The starting design was a 92-residue minibinder that lay against its target, a TlpA family protein disulfide reductase from Acidobacteriota, mainly through its third and fourth helices.

Target sequence: MRATARRAPDPALKSLDGQTHRLSALRGKIVVVSFWATWCAPCQEELPRLAQIAASYAGKPVEFVLVSIDDAKDRAKLQPALDRLHVPQQSWIGGDTDLMGRFGLGDIVPATAILDQQGEIVARIMGEARENDLRQPIDWLLAGKAGPTVPALTKRY

Starting design: HISFREFIRRFRRLFRRQWEDFRRMSEEERLRFLEDFMREQGLSDASIRNFLRHFRRYWRRIRELKDEEFRFQQLKSLFRYYAFPDYDDYDQ

This is the structural model for those sequences.
Amino acid sequence: MRATARRAPDPALKSLDGQTHRLSALRGKIVVVSFWATWCAPCQEELPRLAQIAASYAGKPVEFVLVSIDDAKDRAKLQPALDRLHVPQQSWIGGDTDLMGRFGLGDIVPATAILDQQGEIVARIMGEARENDLRQPIDWLLAGKAGPTVPALTKRY
Amino acid sequence: HISFREFIRRFRRLFRRQWEDFRRMSEEERLRFLEDFMREQGLSDASIRNFLRHFRRYWRRIRELKDEEFRFQQLKSLFRYYAFPDYDDYDQ
Repeated sequence: MRATARRAPDPALKSLDGQTHRLSALRGKIVVVSFWATWCAPCQEELPRLAQIAASYAGKPVEFVLVSIDDAKDRAKLQPALDRLHVPQQSWIGGDTDLMGRFGLGDIVPATAILDQQGEIVARIMGEARENDLRQPIDWLLAGKAGPTVPALTKRY
Repeated sequence: HISFREFIRRFRRLFRRQWEDFRRMSEEERLRFLEDFMREQGLSDASIRNFLRHFRRYWRRIRELKDEEFRFQQLKSLFRYYAFPDYDDYDQ
């Protein structure tokens, strides 16, 4: 199995400000990819916590990326929701449950994948991520994978 | 065995008729109302208990949302997440 790398999917997705992004542009950084939707009540609990965790890694090579799976008709709801939750990150748009499936995350939001500096998925959290579900793999990657390995999959529902 | 899609269709009709009464219920009355509805649809005791435990956590936030459709979508996600966690949306 380890002879075959598990690279994250790399679609071109827009952010709310209209810019186009790819995860491959973030090589060299640890990337936390969090899937959410405006209609997702558990996401409302998670996103403010994710934003606080992201702020604690300011200045380190760690990028937090939000990907909405909302339909296009609901995209006007995204920024008001982020504002209401005090989440400063912009969201990428155009995600869907098919994309989540290609990350191995199932079809229920919230769900999170953590990518190493080469874009390989090292941890997946299906459901609401707890603080250590995020910090342990991030800190492990920042330390050059020193110490015990982290769980590859955590299911929180 | 009811599907998530049929369950939500039934819940939407009930929710539209009864939102004002539902909002004015005590916490215990709301939980019993939801429990009775879920049991009538044939959901297991385990699914009902799981949903109701988590519903209490989110209700205050959902109650404050002004948009009726947005409130409903939040409740729909709680049912999907905590009462139907194994349901595959793509299986219909």

Every structure here was computed, and the effect of each mutation was inferred from prediction rather than measured.

On binder helix 3, Arg57 and Arg61 formed salt bridges with the target's Glu128 and Glu45, while Tyr58 rested on its Ala41, Pro42 and Glu45. On helix 4, Phe70 met the target's Thr38 and Lys77, and Gln73, Gln74 and Ser77 gathered around its Trp39. Further along, binder Tyr81 reached a largely nonpolar patch that included Ile108 and Tyr157. This design was the first baseline, the best sequence so far, from which each variant was made and against which it was judged.

R61Y ranked lower. In helix 3, the arginine had lain against the target's Gln44 and paired with Glu45. Tyrosine cannot supply that positive charge, which may have mattered, but the variant had no reliable pose in which to check.

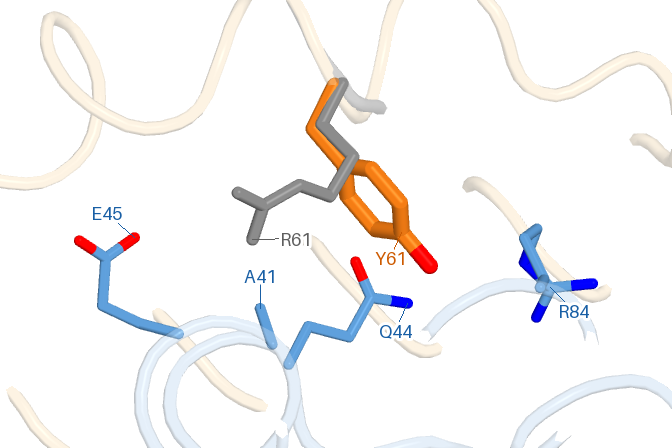
R61Y laid onto the earlier pose near target Gln44 and Glu45, with the old side chain gray, the new one orange and target residues blue, as in all the close-ups. These views use one predicted model apiece and draw its polar contacts as dashes; the text goes by what most predictions agree on, which may be fewer bonds.

R61Y/Q73K/D86G also ranked lower. Besides replacing the same arginine, it put lysine where binder Gln73 had touched the target's Trp39, and removed a loop aspartate that grazed target Lys155. The binder again could not be placed with confidence, so the mutations' separate effects were unknown.

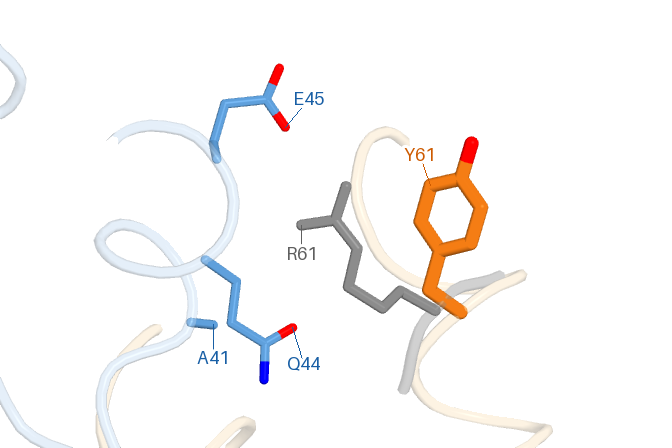
R61Y laid onto the earlier pose, beside target Ala41, Gln44 and Glu45.

R49E/Q74L/P85A ranked below the baseline. Binder Arg49 had no lasting contact, Pro85 had leaned on the target's Tyr157, and Gln74 had hydrogen-bonded to the backbone of target Thr38 and Ala41. A leucine side chain cannot make such bonds, a plausible cost, though no dependable pose emerged.

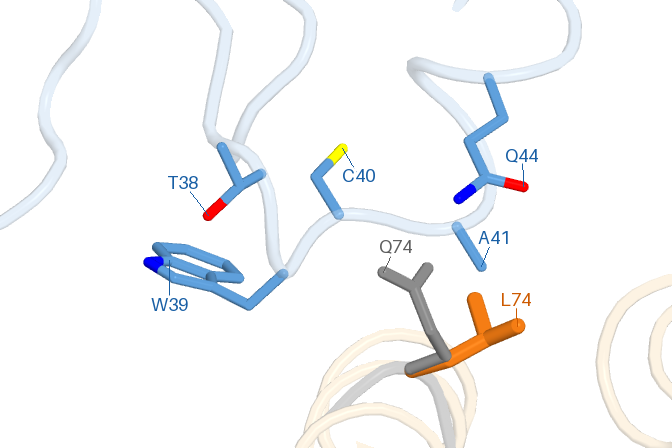
Q74L laid onto the earlier pose, beside target Thr38, Trp39, Cys40 and Ala41.

R61Y/F70N/Q73K ranked far higher and became the baseline. The pose shifted. Binder Tyr61 lay across the target's Ala41, Gln44 and Glu45, with a hydrogen bond to the last. On helix 4, Asn70 left the phenylalanine's partners, Thr38 and Lys77, to sit against Trp39 and hydrogen-bond to target Asp74. The new Lys73 kept contact with Trp39 and added a salt bridge to target Asp71. Nearby, binder Leu65 settled on Trp39, and binder Asp67 paired with the target's own Lys73.

Polar side chains seemed well suited to this charged rim beside the tryptophan. F70N was the only mutation not tried before, but it was not tested alone, so the gain belonged to the combination.

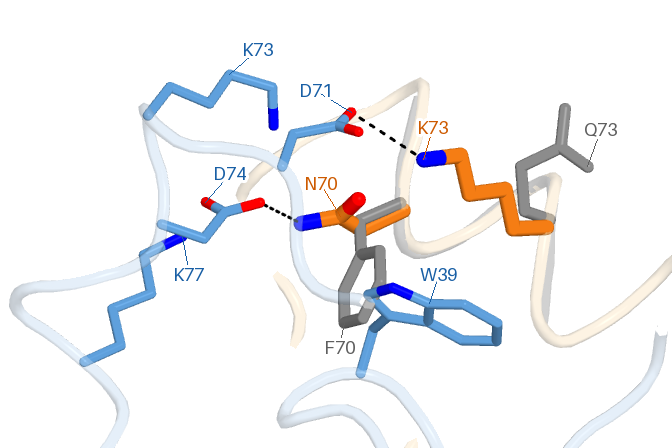
F70N and Q73K, with the old binder laid onto the new pose, near target Trp39, Asp71 and Asp74.

With L65R, the design ranked far lower. The leucine, in the loop between helices 3 and 4, had packed against the target's Trp39, whereas arginine only skimmed Thr38, Trp39 and Gln44. This single mutation suggested that the broad indole ring was better covered by a compact nonpolar group than by a long, charged one.

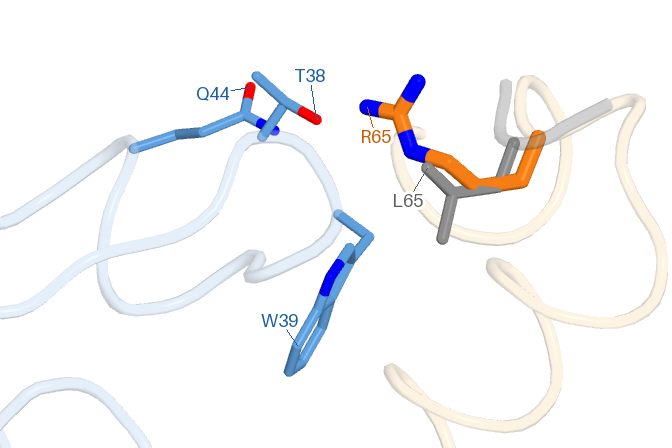
L65R beside target Thr38, Trp39 and Gln44.

R30Q/L65I/Q74L ranked lower. Binder position 30 had no steady partner before or after. Ile65 made only glancing contact with the target's Trp39, and Leu74 still touched target Cys40 and Ala41 but lacked the glutamine's hydrogen bond to the Ala41 backbone. The pose moved, and binder Arg57 and Tyr58 lost their bonds to Glu128. Any of these losses could have contributed.

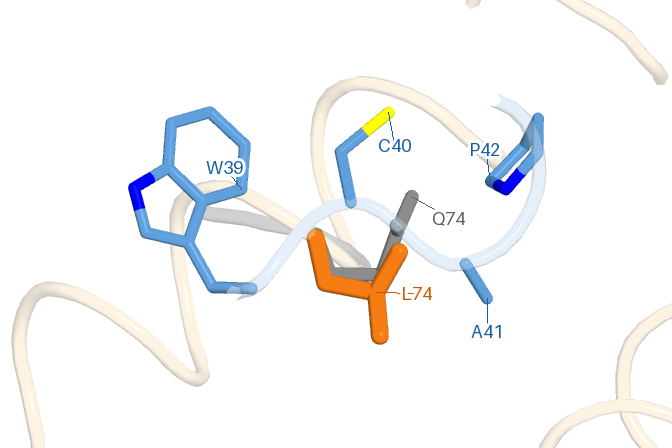
Q74L beside target Trp39, Cys40, Ala41 and Pro42.

R60E/Y61F/N70Y ranked far below the baseline, and its placement was uncertain. Binder Arg60 had been just within reach of the target's Glu45, so glutamate there risked repulsion. Phe61 lacked the hydroxyl that had bonded to Glu45, and Tyr70 put a bulky ring where asparagine had fitted against target Trp39 and Asp74.

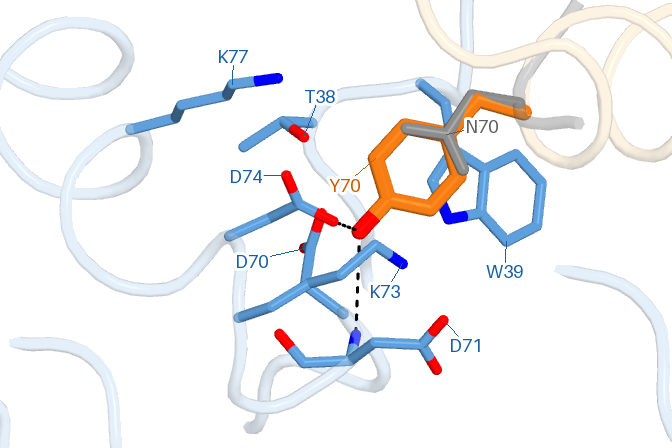
N70Y among target Trp39, Asp71, Lys73, Asp74 and Lys77.

R57K/D67Q/N70V likewise ranked far lower, with no trustworthy pose. Binder Arg57 had bridged to the target's Glu45 and Glu128, and lysine kept the charge but not the forked tip. Gln67 gave up the charge that had paired with target Lys73, and Val70 had no polar group to offer target Asp74. The drop could not be assigned to any one of them.

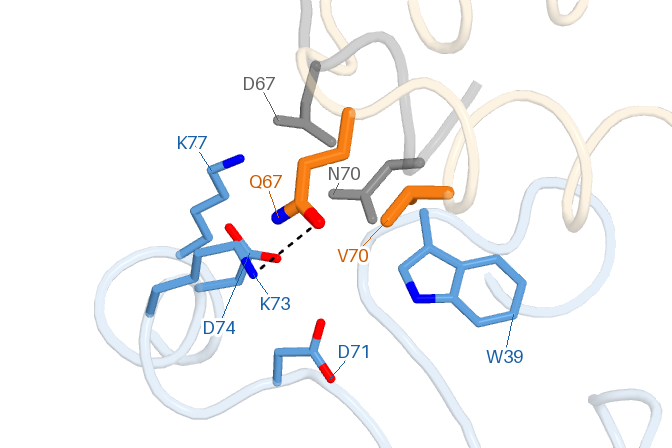
N70V and D67Q near target Trp39, Lys73, Asp74 and Lys77.

W59Y/L65V/D86G ranked higher and was carried forward. Binder position 59, in helix 3, had no stable target contact as either aromatic residue. Val65 preserved the packing on the target's Trp39 with a smaller side chain, and Gly86, replacing an aspartate with no steady partner, brushed Tyr157. Binder Gln74 moved its hydrogen bond from the backbone of target Ala41 to that of Trp39. These modest changes did not clearly explain the gain.

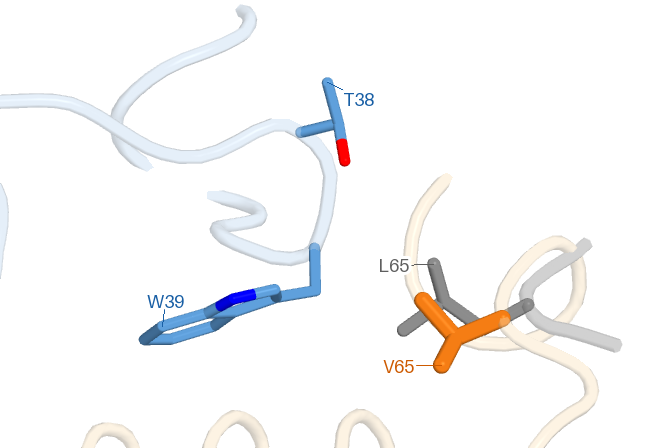
L65V beside target Thr38 and Trp39.

Y81L ranked higher still and became the baseline. The tyrosine on helix 4 had touched the target's Pro42, Ile108, Val109, Pro110, Gly127 and Tyr157, and hydrogen-bonded to the backbone of Val109 and Pro110. Leucine kept only Ile108 and Tyr157. Meanwhile, binder Gln74 gained packing on Trp39, and Tyr82 on Pro42. The smaller side chain may have let the helix seat more comfortably, a reminder that more contacts at one residue need not mean a better predicted interface.

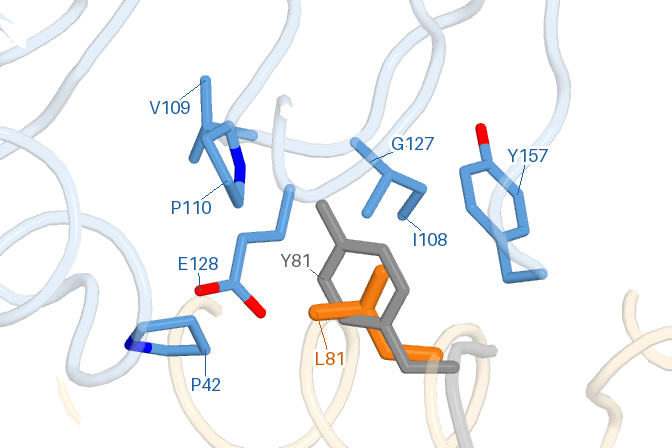
Y81L among target Pro42, Ile108, Val109, Pro110 and Tyr157.

D21E left the ranking essentially unchanged and was not kept. Neither acid at this position in binder helix 1 had a steady contact with the target, so little effect was to be expected.

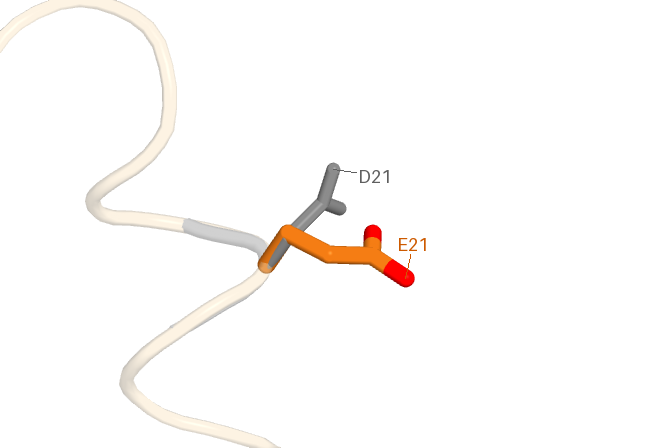
D21E, with no target residue close enough to be drawn.

K73A/Q74L/R80E ranked far lower and yielded no convincing pose. All were on binder helix 4. Alanine removed the lysine that had packed on the target's Trp39 and paired with Asp71, while leucine removed the amide bonded to the Trp39 backbone. Arg80 had lain on target Ile108 and Tyr157 near Lys155. Glutamate might have suited that lysine, but it was shorter and risked repelling target Asp107.

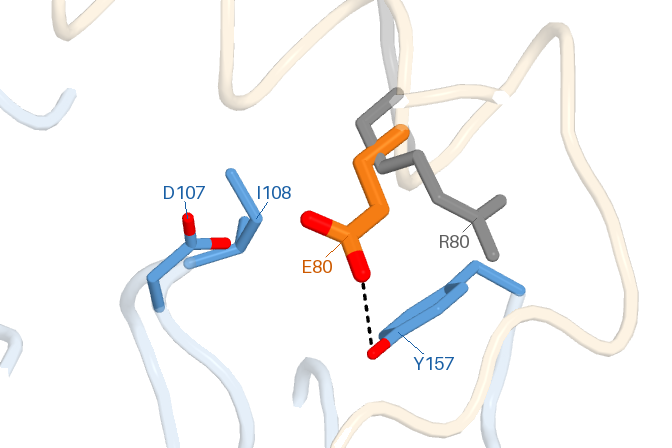
R80E beside target Asp107, Ile108 and Tyr157.

For R60S/N70H/F84V, the ranking was again far lower. Ser60 lost the salt bridge that the binder's arginine had by then formed with the target's Glu45. His70 retained both the packing on Trp39 and the hydrogen bond to target Asp74, but binder Asp67 lost its pairing with target Lys77. Binder position 84 had no lasting contact either way. The missing salt bridges offered a likely explanation, without singling out a mutation.

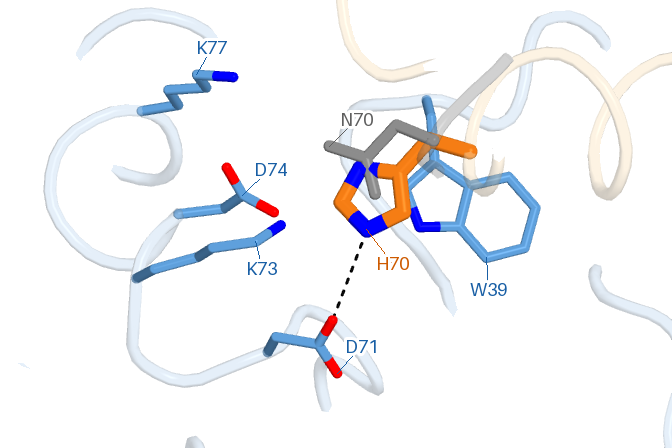
N70H among target Trp39, Asp71, Lys73, Asp74 and Lys77.

Y61F/L81I/Y82L ranked lower. Binder Phe61 kept the tyrosine's packing partners and added the target's Leu85, and Ile81 still met Ile108 and Tyr157. Leu82, however, lost the aromatic ring's contact with target Pro42, and binder Arg60 no longer paired with Glu45. Those losses may have outweighed the added packing.

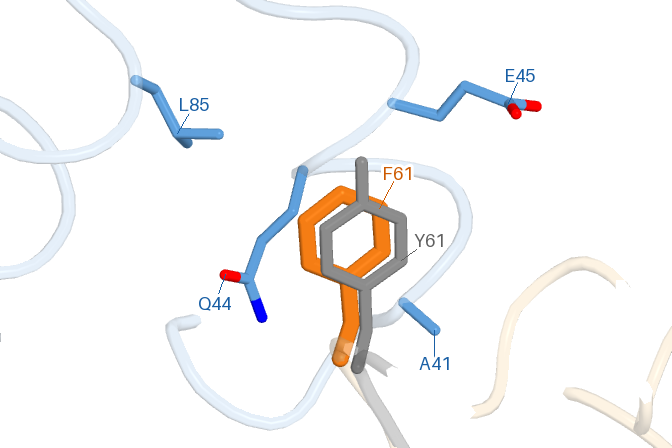
Y61F beside target Ala41, Gln44, Glu45 and Leu85.

Q74D, on its own, ranked below the baseline. The binder's new aspartate still touched the target's Trp39, but hydrogen-bonded to the backbone of Ala41 instead of Trp39. Binder Asp67 lost its salt bridge to target Lys77, and Tyr82 came off Pro42. Shorter, charged and unable to donate a hydrogen bond, aspartate appeared to be a poor substitute for the neutral amide.

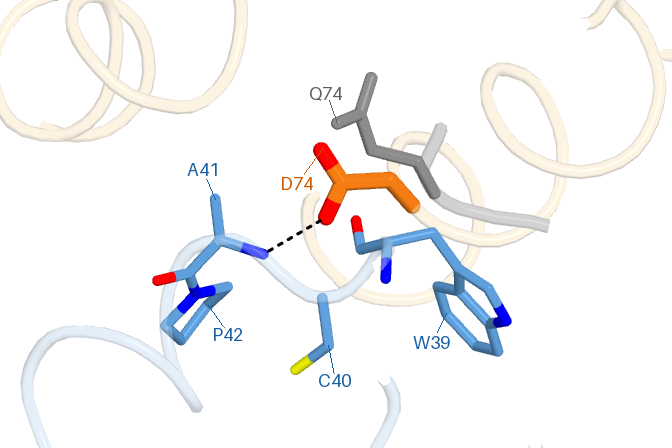
Q74D beside target Trp39, Cys40, Ala41 and Pro42.

N70A/S77E/P85L ranked far lower, and the binder's position was unresolved. Ala70 could not hydrogen-bond to the target's Asp74. Binder Ser77, on helix 4, had bonded to the backbone of target Val109, a close approach that may have left little room for glutamate. Leu85 replaced a binder loop proline that only grazed Tyr157.

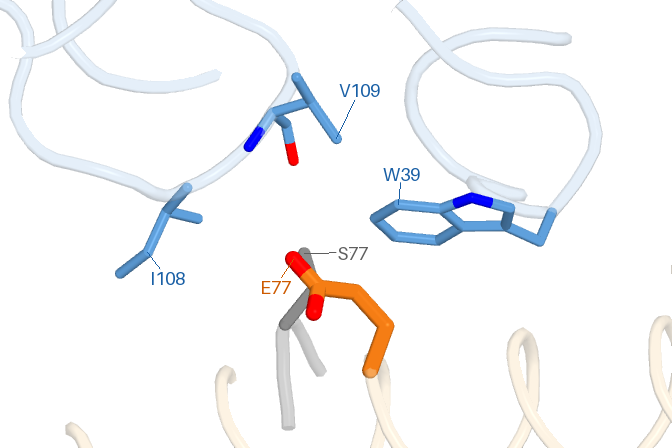
S77E beside target Trp39, Ile108 and Val109.

The best design overall was therefore the one reached with Y81L. It carried W59Y/R61Y/L65V/F70N/Q73K/Y81L/D86G, ranked far higher than the start and had a confidently predicted interface.

Final design: HISFREFIRRFRRLFRRQWEDFRRMSEEERLRFLEDFMREQGLSDASIRNFLRHFRRYYRYIREVKDEENRFKQLKSLFRLYAFPGYDDYDQ

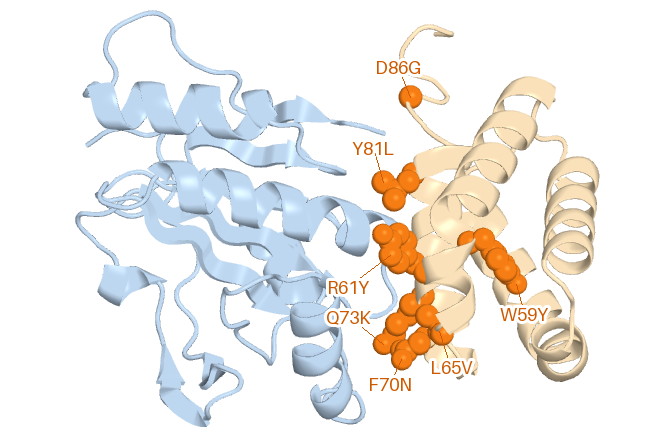
The whole final complex, with the target pale blue, the binder pale orange and the side chains that differ from the start as orange spheres.

Taken together, the predictions favored a binder that surrounded the target's Trp39 and matched the charges beside it. That meant a compact nonpolar residue at binder position 65, a neutral amide at 74 to reach the backbone, and Asn70 and Lys73 to touch the ring while engaging the target's Asp74 and Asp71. Binder Asp67 complemented the target's Lys73 and Lys77.

Around the target's Ala41, Pro42 and Glu45, the favored design used arginines at binder positions 57 and 60 for charge pairing, with Tyr58, Tyr61, Leu78 and Tyr82 for packing. Tyr61 appeared in an improved design only alongside Asn70 and Lys73. Toward the target's Ile108 and Tyr157, leucine was preferred to tyrosine at binder position 81, with Arg80 packing beside it, a small Ser77 at the Val109 backbone and Lys76 paired with Asp107.

The clearest things to avoid, shown by single mutations, were arginine at binder position 65, aspartate at 74, and tyrosine at 61 in the otherwise unchanged starting design. The predictions also disfavored every variant that put leucine at 74 or replaced Asn70 or Arg60, though those changes always came with others and their individual costs remained uncertain.